An isoleucine sits in a loop of the target, a DUF3597 domain-containing protein, beside helices that mix arginines with nonpolar side chains. A 94-residue minibinder is modelled against this site. All structures and binding changes here are computed, not measured.

Target sequence: MTDKQPNLGIDGYPRKKQDDEKISQDVLALFNTPSGQEVLKYLRSITIDVISGANISDNELRHLEGQRYLVALIIRRMNHATSIKSKDNE

Starting binder, the first lead: GLEADLERFIEENGEEALGDRRAMRRFLIEQVRRLRAERAARGEDDEDDDDVVARELQARLRRALRKSVDDDNYDFYLSGALTLVVLVIRELNQ

A model of the two together, with the target as the first chain:
């Protein structure tokens, strides 16, 4: 019976396009400030920029993977919002 | 090296294959084997070899992906690849 599903947002959750764009715009607005950029640099330094050795535990590897994913999503949201602005300047 | 192999992988399979764990697992198995072979040819000690191989391959992947992949996708593909390096090394060791 469920023959209608909203499209997936860039985070993989069901979202209307307008709602998905709003989230990206809010994320960009927060992080596109001097302090926001410094926080993002910090978050990258403890997640995506970390190199792990072979001896990391399974739990720590899973936690690090999740942390990296979240930070990568923030960046993707910012890029998405930037692309919306480019289109709006037509 | 790894950069050339990665560029070939992307050319043959498309950039989206970097997000396909099965395709990336097969690619990384080959890269682990190649790095181990390089180290063996140099006569390097292999008692702590897994940790050295993991760290070195992860560092090489960071550099290669930075050159080969759009900024929009770099962090996602890198994150997945870094995890797979560790898992592949463990799998090969049985």
């Amino acid at each position: 019976m469920t023959d209608k599903q909203p499209n997936l947002g860039i985070d993989g959750y069901p979202r209307k396009k307008q709602d998905d764009e709003k989230i990206s715009q809010d994320v960009l607005a927060l992080f596109n400030t001097p302090s926001g950029q410094e926080v993002l640099k910090y978050l990258r330094s403890i997640t995506i920029d970390v190199i792990s050795g072979a001896n990391i535990s399974d739990n720590e590897l899973r936690h690090l993977e999740g942390q990296r994913y979240l930070v990568a999503l923030i960046i993707r949201r910012m890029n998405h919002a930037t692309s919306i602005k480019s289109k709006d300047n037509e | 090296g790894l950069e050339a192999d990665l560029e070939r992988f992307i050319e043959e399979n498309g950039e989206e294959a970097l997000g396909d764990r099965r395709a990336m697992r097969r690619f990384l198995i080959e890269q682990v084997r190649r790095l181990r072979a390089e180290r063996a040819a140099r006569g390097e000690d292999d008692e702590d070899d897994d940790d050295v191989v993991a760290r070195e391959l992860q560092a090489r992947l960071r550099r290669a992906l930075r050159k080969s992949v759009d900024d929009d996708n770099y962090d996602f593909y890198l994150s997945g690849a870094l995890t797979l390096v560790v898992l592949v090394i463990r799998e090969l060791n049985q």

Every swap is in the binder, whose fourth helix faces the loop and whose fifth lies along the target's helices.

Would a design with Asp51 to Phe, Asp72 to Glu, Asp75 to Asn and Phe76 to Lys bind better or worse than the current lead? Far worse, by prediction, with no reliable pose. Asn75 lacks the charge that paired with target Arg44, and Lys76 replaces a ring nestled against target Tyr69, Ala72, Leu73 and Arg76. Either could contribute.

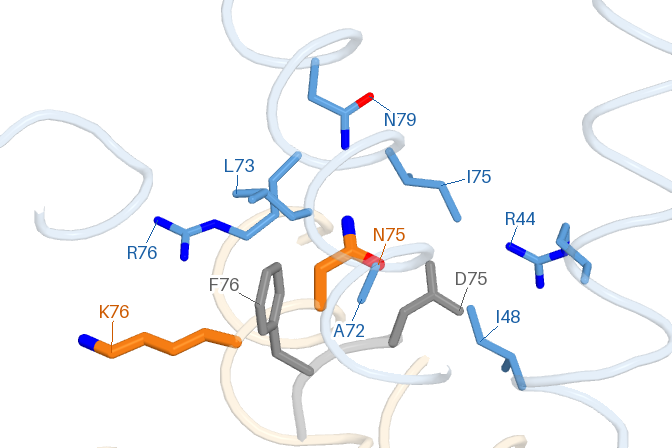
Asp75 to Asn and Phe76 to Lys near target Arg44, Leu73 and Arg76, with old side chains gray, new ones orange and target residues blue. Throughout, dashed lines are the polar contacts of just the one model drawn; the description keeps to bonds found in a majority of the models.

Do Leu78 to Phe, Leu82 to Tyr and Arg90 to Lys make the association less stable? Yes, far less in the model, which finds no convincing placement. Leu78 grazed target Ile48 and Leu82 rested on target Arg68, so rings might crowd them. Lysine keeps Arg90's charge but offers fewer hydrogen bonds.

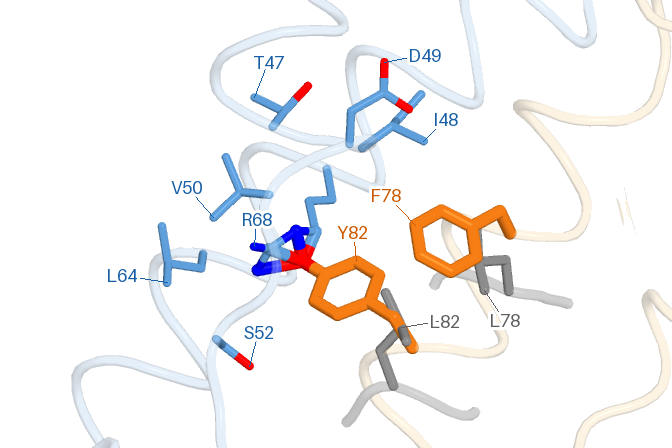
Leu82 to Tyr and Leu78 to Phe near target Ile48 and Arg68.

Weaker or stronger: the binder with Ala59 to Ser, Asp72 to Ser, Leu78 to Asn and Arg90 to Gln? Predicted weaker, with an uncertain pose. Glutamine cannot reproduce Arg90's salt bridge to target Asp58, and serine may not replace Asp72's hydrogen bond to target Asn79. The individual effects cannot be separated.

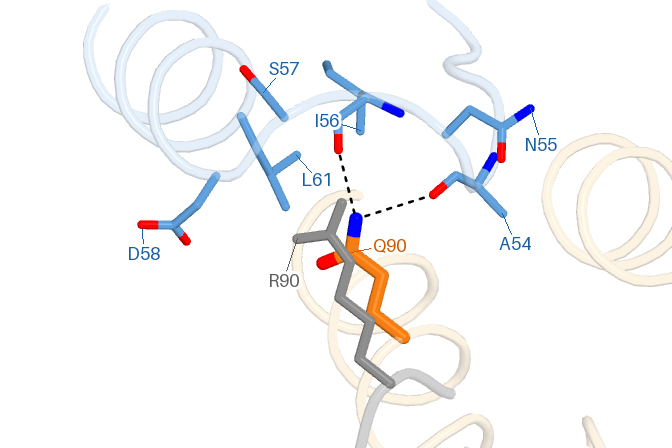
Arg90 to Gln near target Ala54, Ile56 and Asp58.

True or false: Asp51 to Glu, Gln58 to Glu, Asp72 to Glu and Asn73 to Leu would boost affinity. False; predicted affinity falls and the pose is unresolved. All four original residues hydrogen-bonded to the target, at Ala54, Ser52, Asn79 and Arg76 respectively. Altering their reach or chemistry may disturb those bonds.

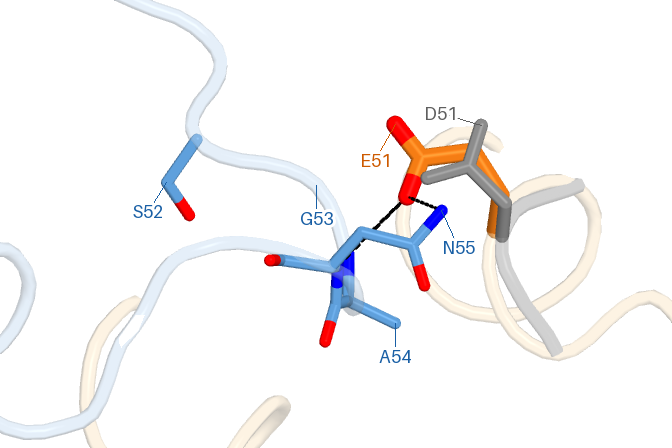
Asp51 to Glu beside target Ser52 through Asn55.

Would Arg90 to Pro bind better or worse than the current lead? Worse, the model predicts, without settling on a pose. Arg90 hydrogen-bonded to the backbone of target Ala54 and Ile56 and paired with target Asp58. Proline can do none of this and may also distort the fifth helix.

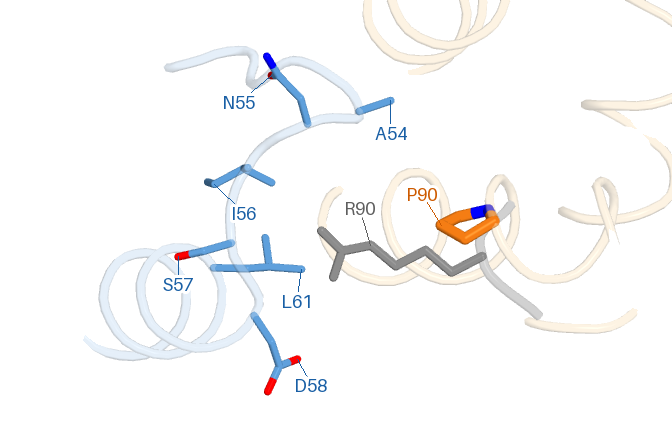
Arg90 to Pro near target Ala54, Ile56 and Asp58.

Does Gly80 to Gln make the association less stable? No, it is predicted to become more stable, and this design takes the lead. Neither residue steadily touches the target. Glutamine favors helices more than glycine, so it may firm up the fifth helix. Elsewhere, the binder gains contacts with target Gly53 and Asn55 but loses a hydrogen bond to target Ile48.

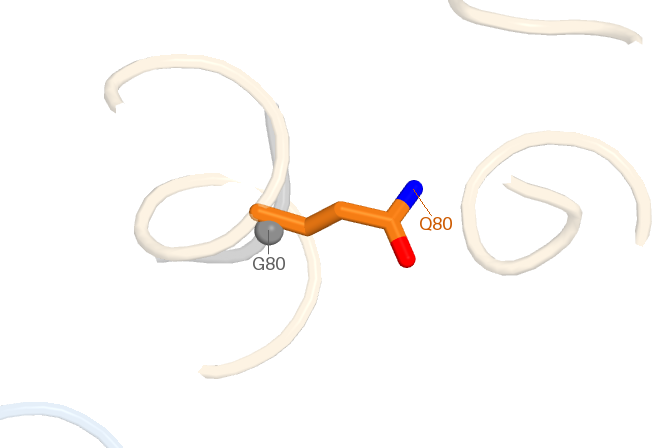
Gly80 to Gln, with no target residue close enough to draw.

Weaker or stronger: the binder with Arg21 to Gln? Neither, by prediction, so the current lead stays. The third helix loses its salt bridge to target Glu65, which suggests that this pairing contributes little overall.

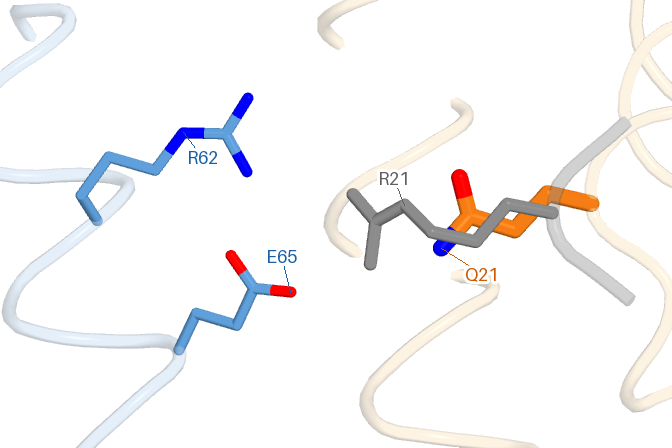
Arg21 to Gln near target Arg62 and Glu65.

True or false: Asp72 to Ile would boost affinity. False; computed affinity drops sharply. Isoleucine packs against target Asn79 and hydrogen-bonds to it through the backbone, but its side chain is nonpolar. A short acid probably suits this spot near target Arg76 better. Contacts with target Gly53 and Ile56 also disappear, while others form.

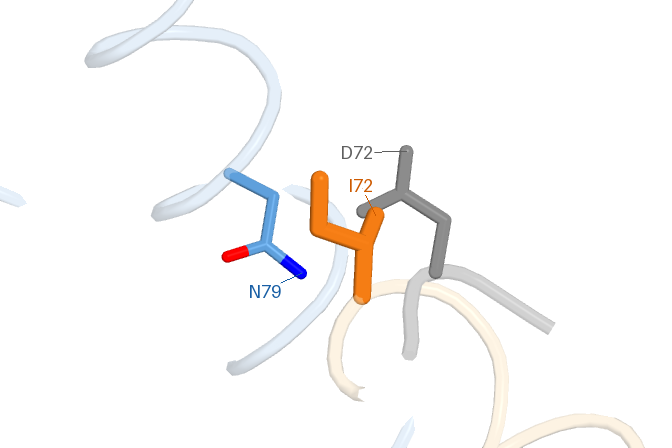
Asp72 to Ile beside target Asn79.

Would Asp51 to Gln, Gln58 to Leu, Arg62 to Glu and Arg66 to Gln bind better or worse? Far worse, by prediction, with no dependable pose. Leucine cannot make Gln58's hydrogen bonds to target Ser52 and Gly53, and Glu62 puts an acid near target Asp49. These may outweigh any relief from removing Arg66's charge near target Arg44.

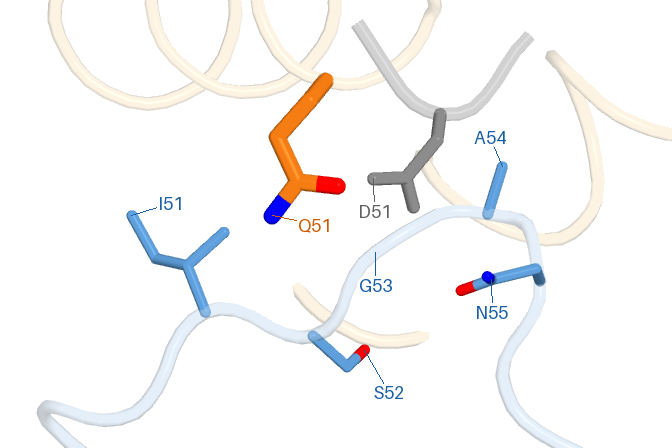
Asp51 to Gln beside target Ile51 through Asn55.

Do Ala54 to Gln, Asp75 to Ile, Phe76 to Met and Val86 to Met make the association less stable? Yes, much less in the model, and the placement is uncertain. The acid facing target Arg44 and the ring on target Tyr69 both go. Longer side chains at binder positions 54 and 86 might also crowd the target's loop.

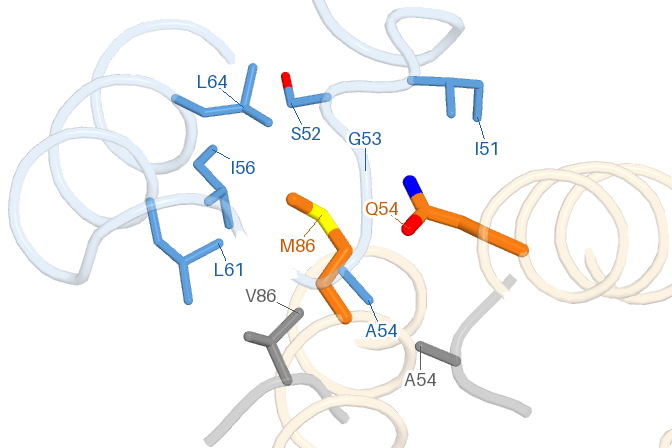
Val86 to Met and Ala54 to Gln near target Gly53, Ala54, Ile56 and Leu61.

Weaker or stronger: the binder with Leu82 to Phe? Neither; predicted binding is about level, and the swap is dropped. The ring keeps contact with target Arg68 and reaches target Ile51. There seems to be room for it, but no reward.

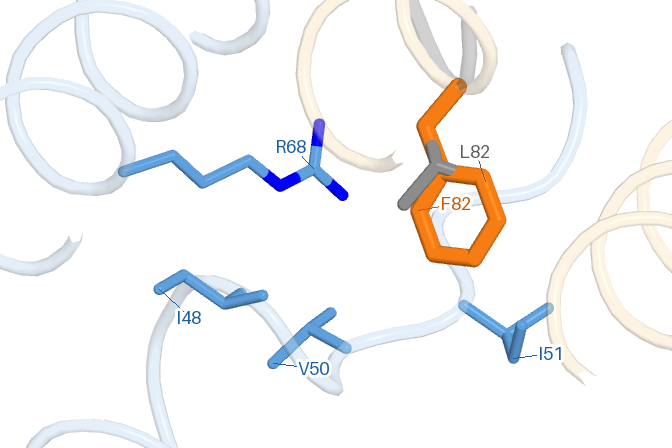
Leu82 to Phe near target Ile51 and Arg68.

True or false: Tyr74 to Phe, Ser79 to Ala and Ile89 to Val would boost affinity. True, predicted affinity rises, and all three enter the current lead. Ala79 keeps serine's contact with target Arg68 and adds target Tyr69, plausibly because a small nonpolar group suits that surface. Phe74 and Val89 make no steady target contact, though either could help indirectly.

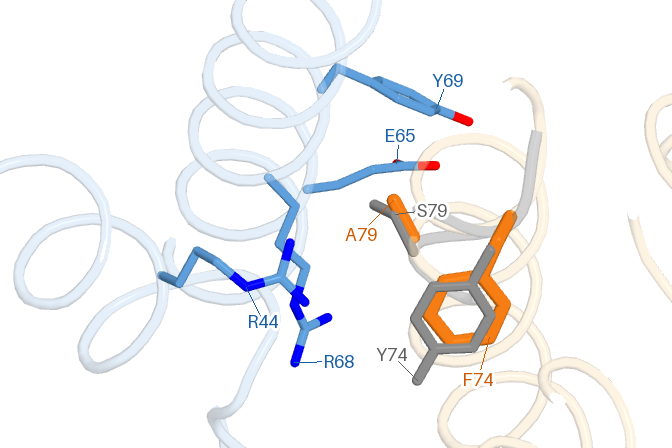
Ser79 to Ala and Tyr74 to Phe near target Arg44, Arg68 and Tyr69.

Would Arg21 to Gln, Asp51 to His, Arg62 to Ala and Val86 to Ile bind better or worse? Worse, by prediction. Ala62 gives up a salt bridge to target Asp49 and a hydrogen bond to target Ile48's backbone. His51 trades a hydrogen bond for packing on target Gly53, while Ile86 adds contact with target Ala54. Since Gln21 alone was neutral, the polar losses at 62 and 51 are likelier causes.

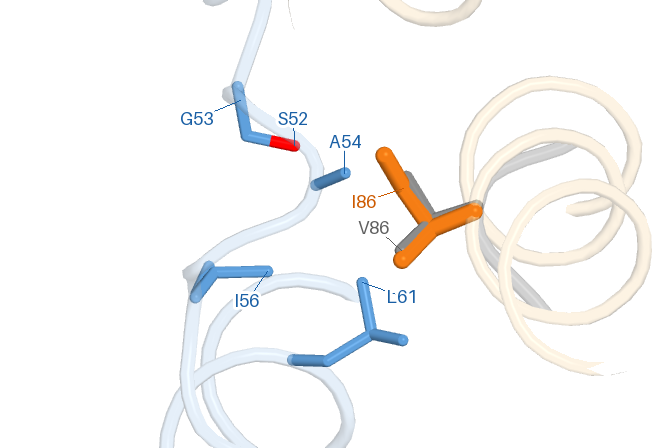
Val86 to Ile near target Ala54, Ile56 and Leu61.

Do Leu18 to Ala, Asp51 to Asn, Ala59 to Arg and Asp75 to Glu make the association less stable? No, modelled stability improves, and all four join the current lead. Asn51 hydrogen-bonds to the backbone of target Asn55 as well as Ala54. Arg59 packs against target Ile51, which alanine only brushed. The longer Glu75 keeps the salt bridge to target Arg44 and reaches target Ile75. Ala18 has no steady target contact, and no single swap can claim the gain.

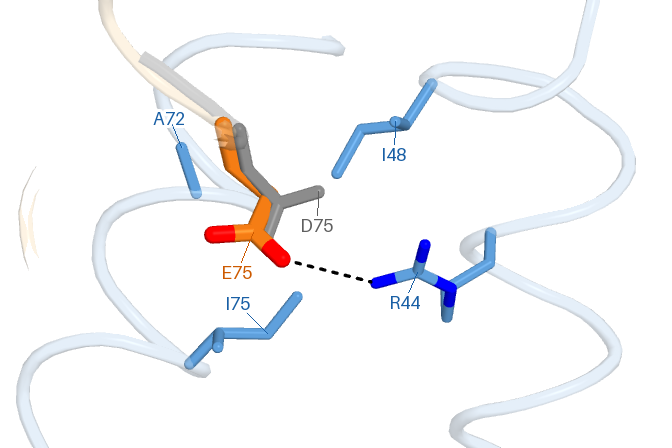
Asp75 to Glu near target Arg44, Ile48, Ala72 and Ile75.

Weaker or stronger: the binder with Arg55 to Lys, Glu75 to Met, Ala79 to Val and Leu87 to Phe? Predicted weaker. Met75 preserves the packing but loses the salt bridge to target Arg44. Lys55 drops a hydrogen bond to target Ile51's backbone, and Val79 loses target Tyr69. Phe87's added contact with target Arg62 apparently does not compensate.

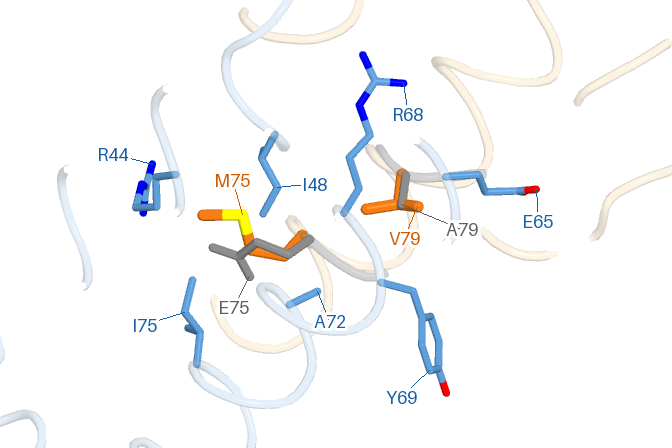
Glu75 to Met and Ala79 to Val near target Arg44, Arg68 and Tyr69.

True or false: Glu7 to Arg, Arg22 to Glu and Asp70 to Ser would boost affinity. False; predicted affinity stays about level, and the current lead remains. None of these positions steadily touches the target. Binder Asp72 loses its hydrogen bond to target Asn79, hinting that this bond alone does not explain the aspartate's value.

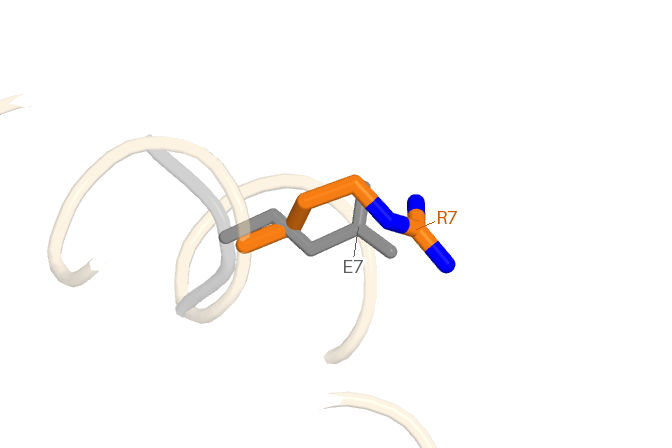
Glu7 to Arg, with no target residue close enough to draw.

Would Ile29 to Val, Ala40 to Arg, Asp72 to Val and Phe76 to Val bind better or worse? Worse, by prediction. Val72 replaces hydrogen bonds to target Arg76 and Asn79 with packing on the latter, echoing isoleucine. The smaller Val76 no longer reaches target Leu73. The other two swaps make no steady target contact.

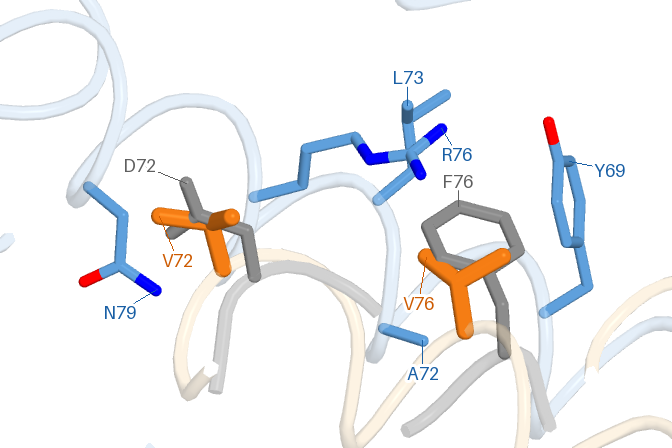
Phe76 to Val and Asp72 to Val near target Tyr69, Leu73, Arg76 and Asn79.

The best design carries Leu18 to Ala, Asp51 to Asn, Ala59 to Arg, Tyr74 to Phe, Asp75 to Glu, Ser79 to Ala, Gly80 to Gln and Ile89 to Val. It is predicted to bind far better than the start, with a confidently modelled interface.

Final sequence: GLEADLERFIEENGEEAAGDRRAMRRFLIEQVRRLRAERAARGEDDEDDDNVVARELQRRLRRALRKSVDDDNFEFYLAQALTLVVLVVRELNQ

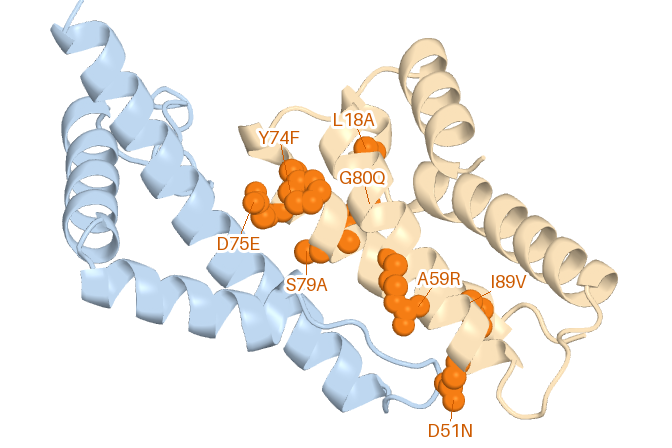
The whole final complex, with the target pale blue, the binder pale orange and side chains that differ from the start as orange spheres.

Against this target's loop, the predictions favor hydrogen-bonding side chains at binder positions 51, 55 and 58, with Arg59 resting on target Ile51. Binder Arg62 and Arg90 anchor to target Asp49 and Asp58 and the nearby backbone. Along the target's helices, they favor Asp72, an acid at 75 facing target Arg44, a large ring at 76, a small nonpolar residue at 79 and a helix-friendly residue at 80. Binder positions 21 and 82 appear more forgiving.

The predictions disfavor a nonpolar residue at 72 and proline at 90. Less certainly, because those swaps came in groups, they argue against neutralizing 75, replacing Phe76 or removing Arg62.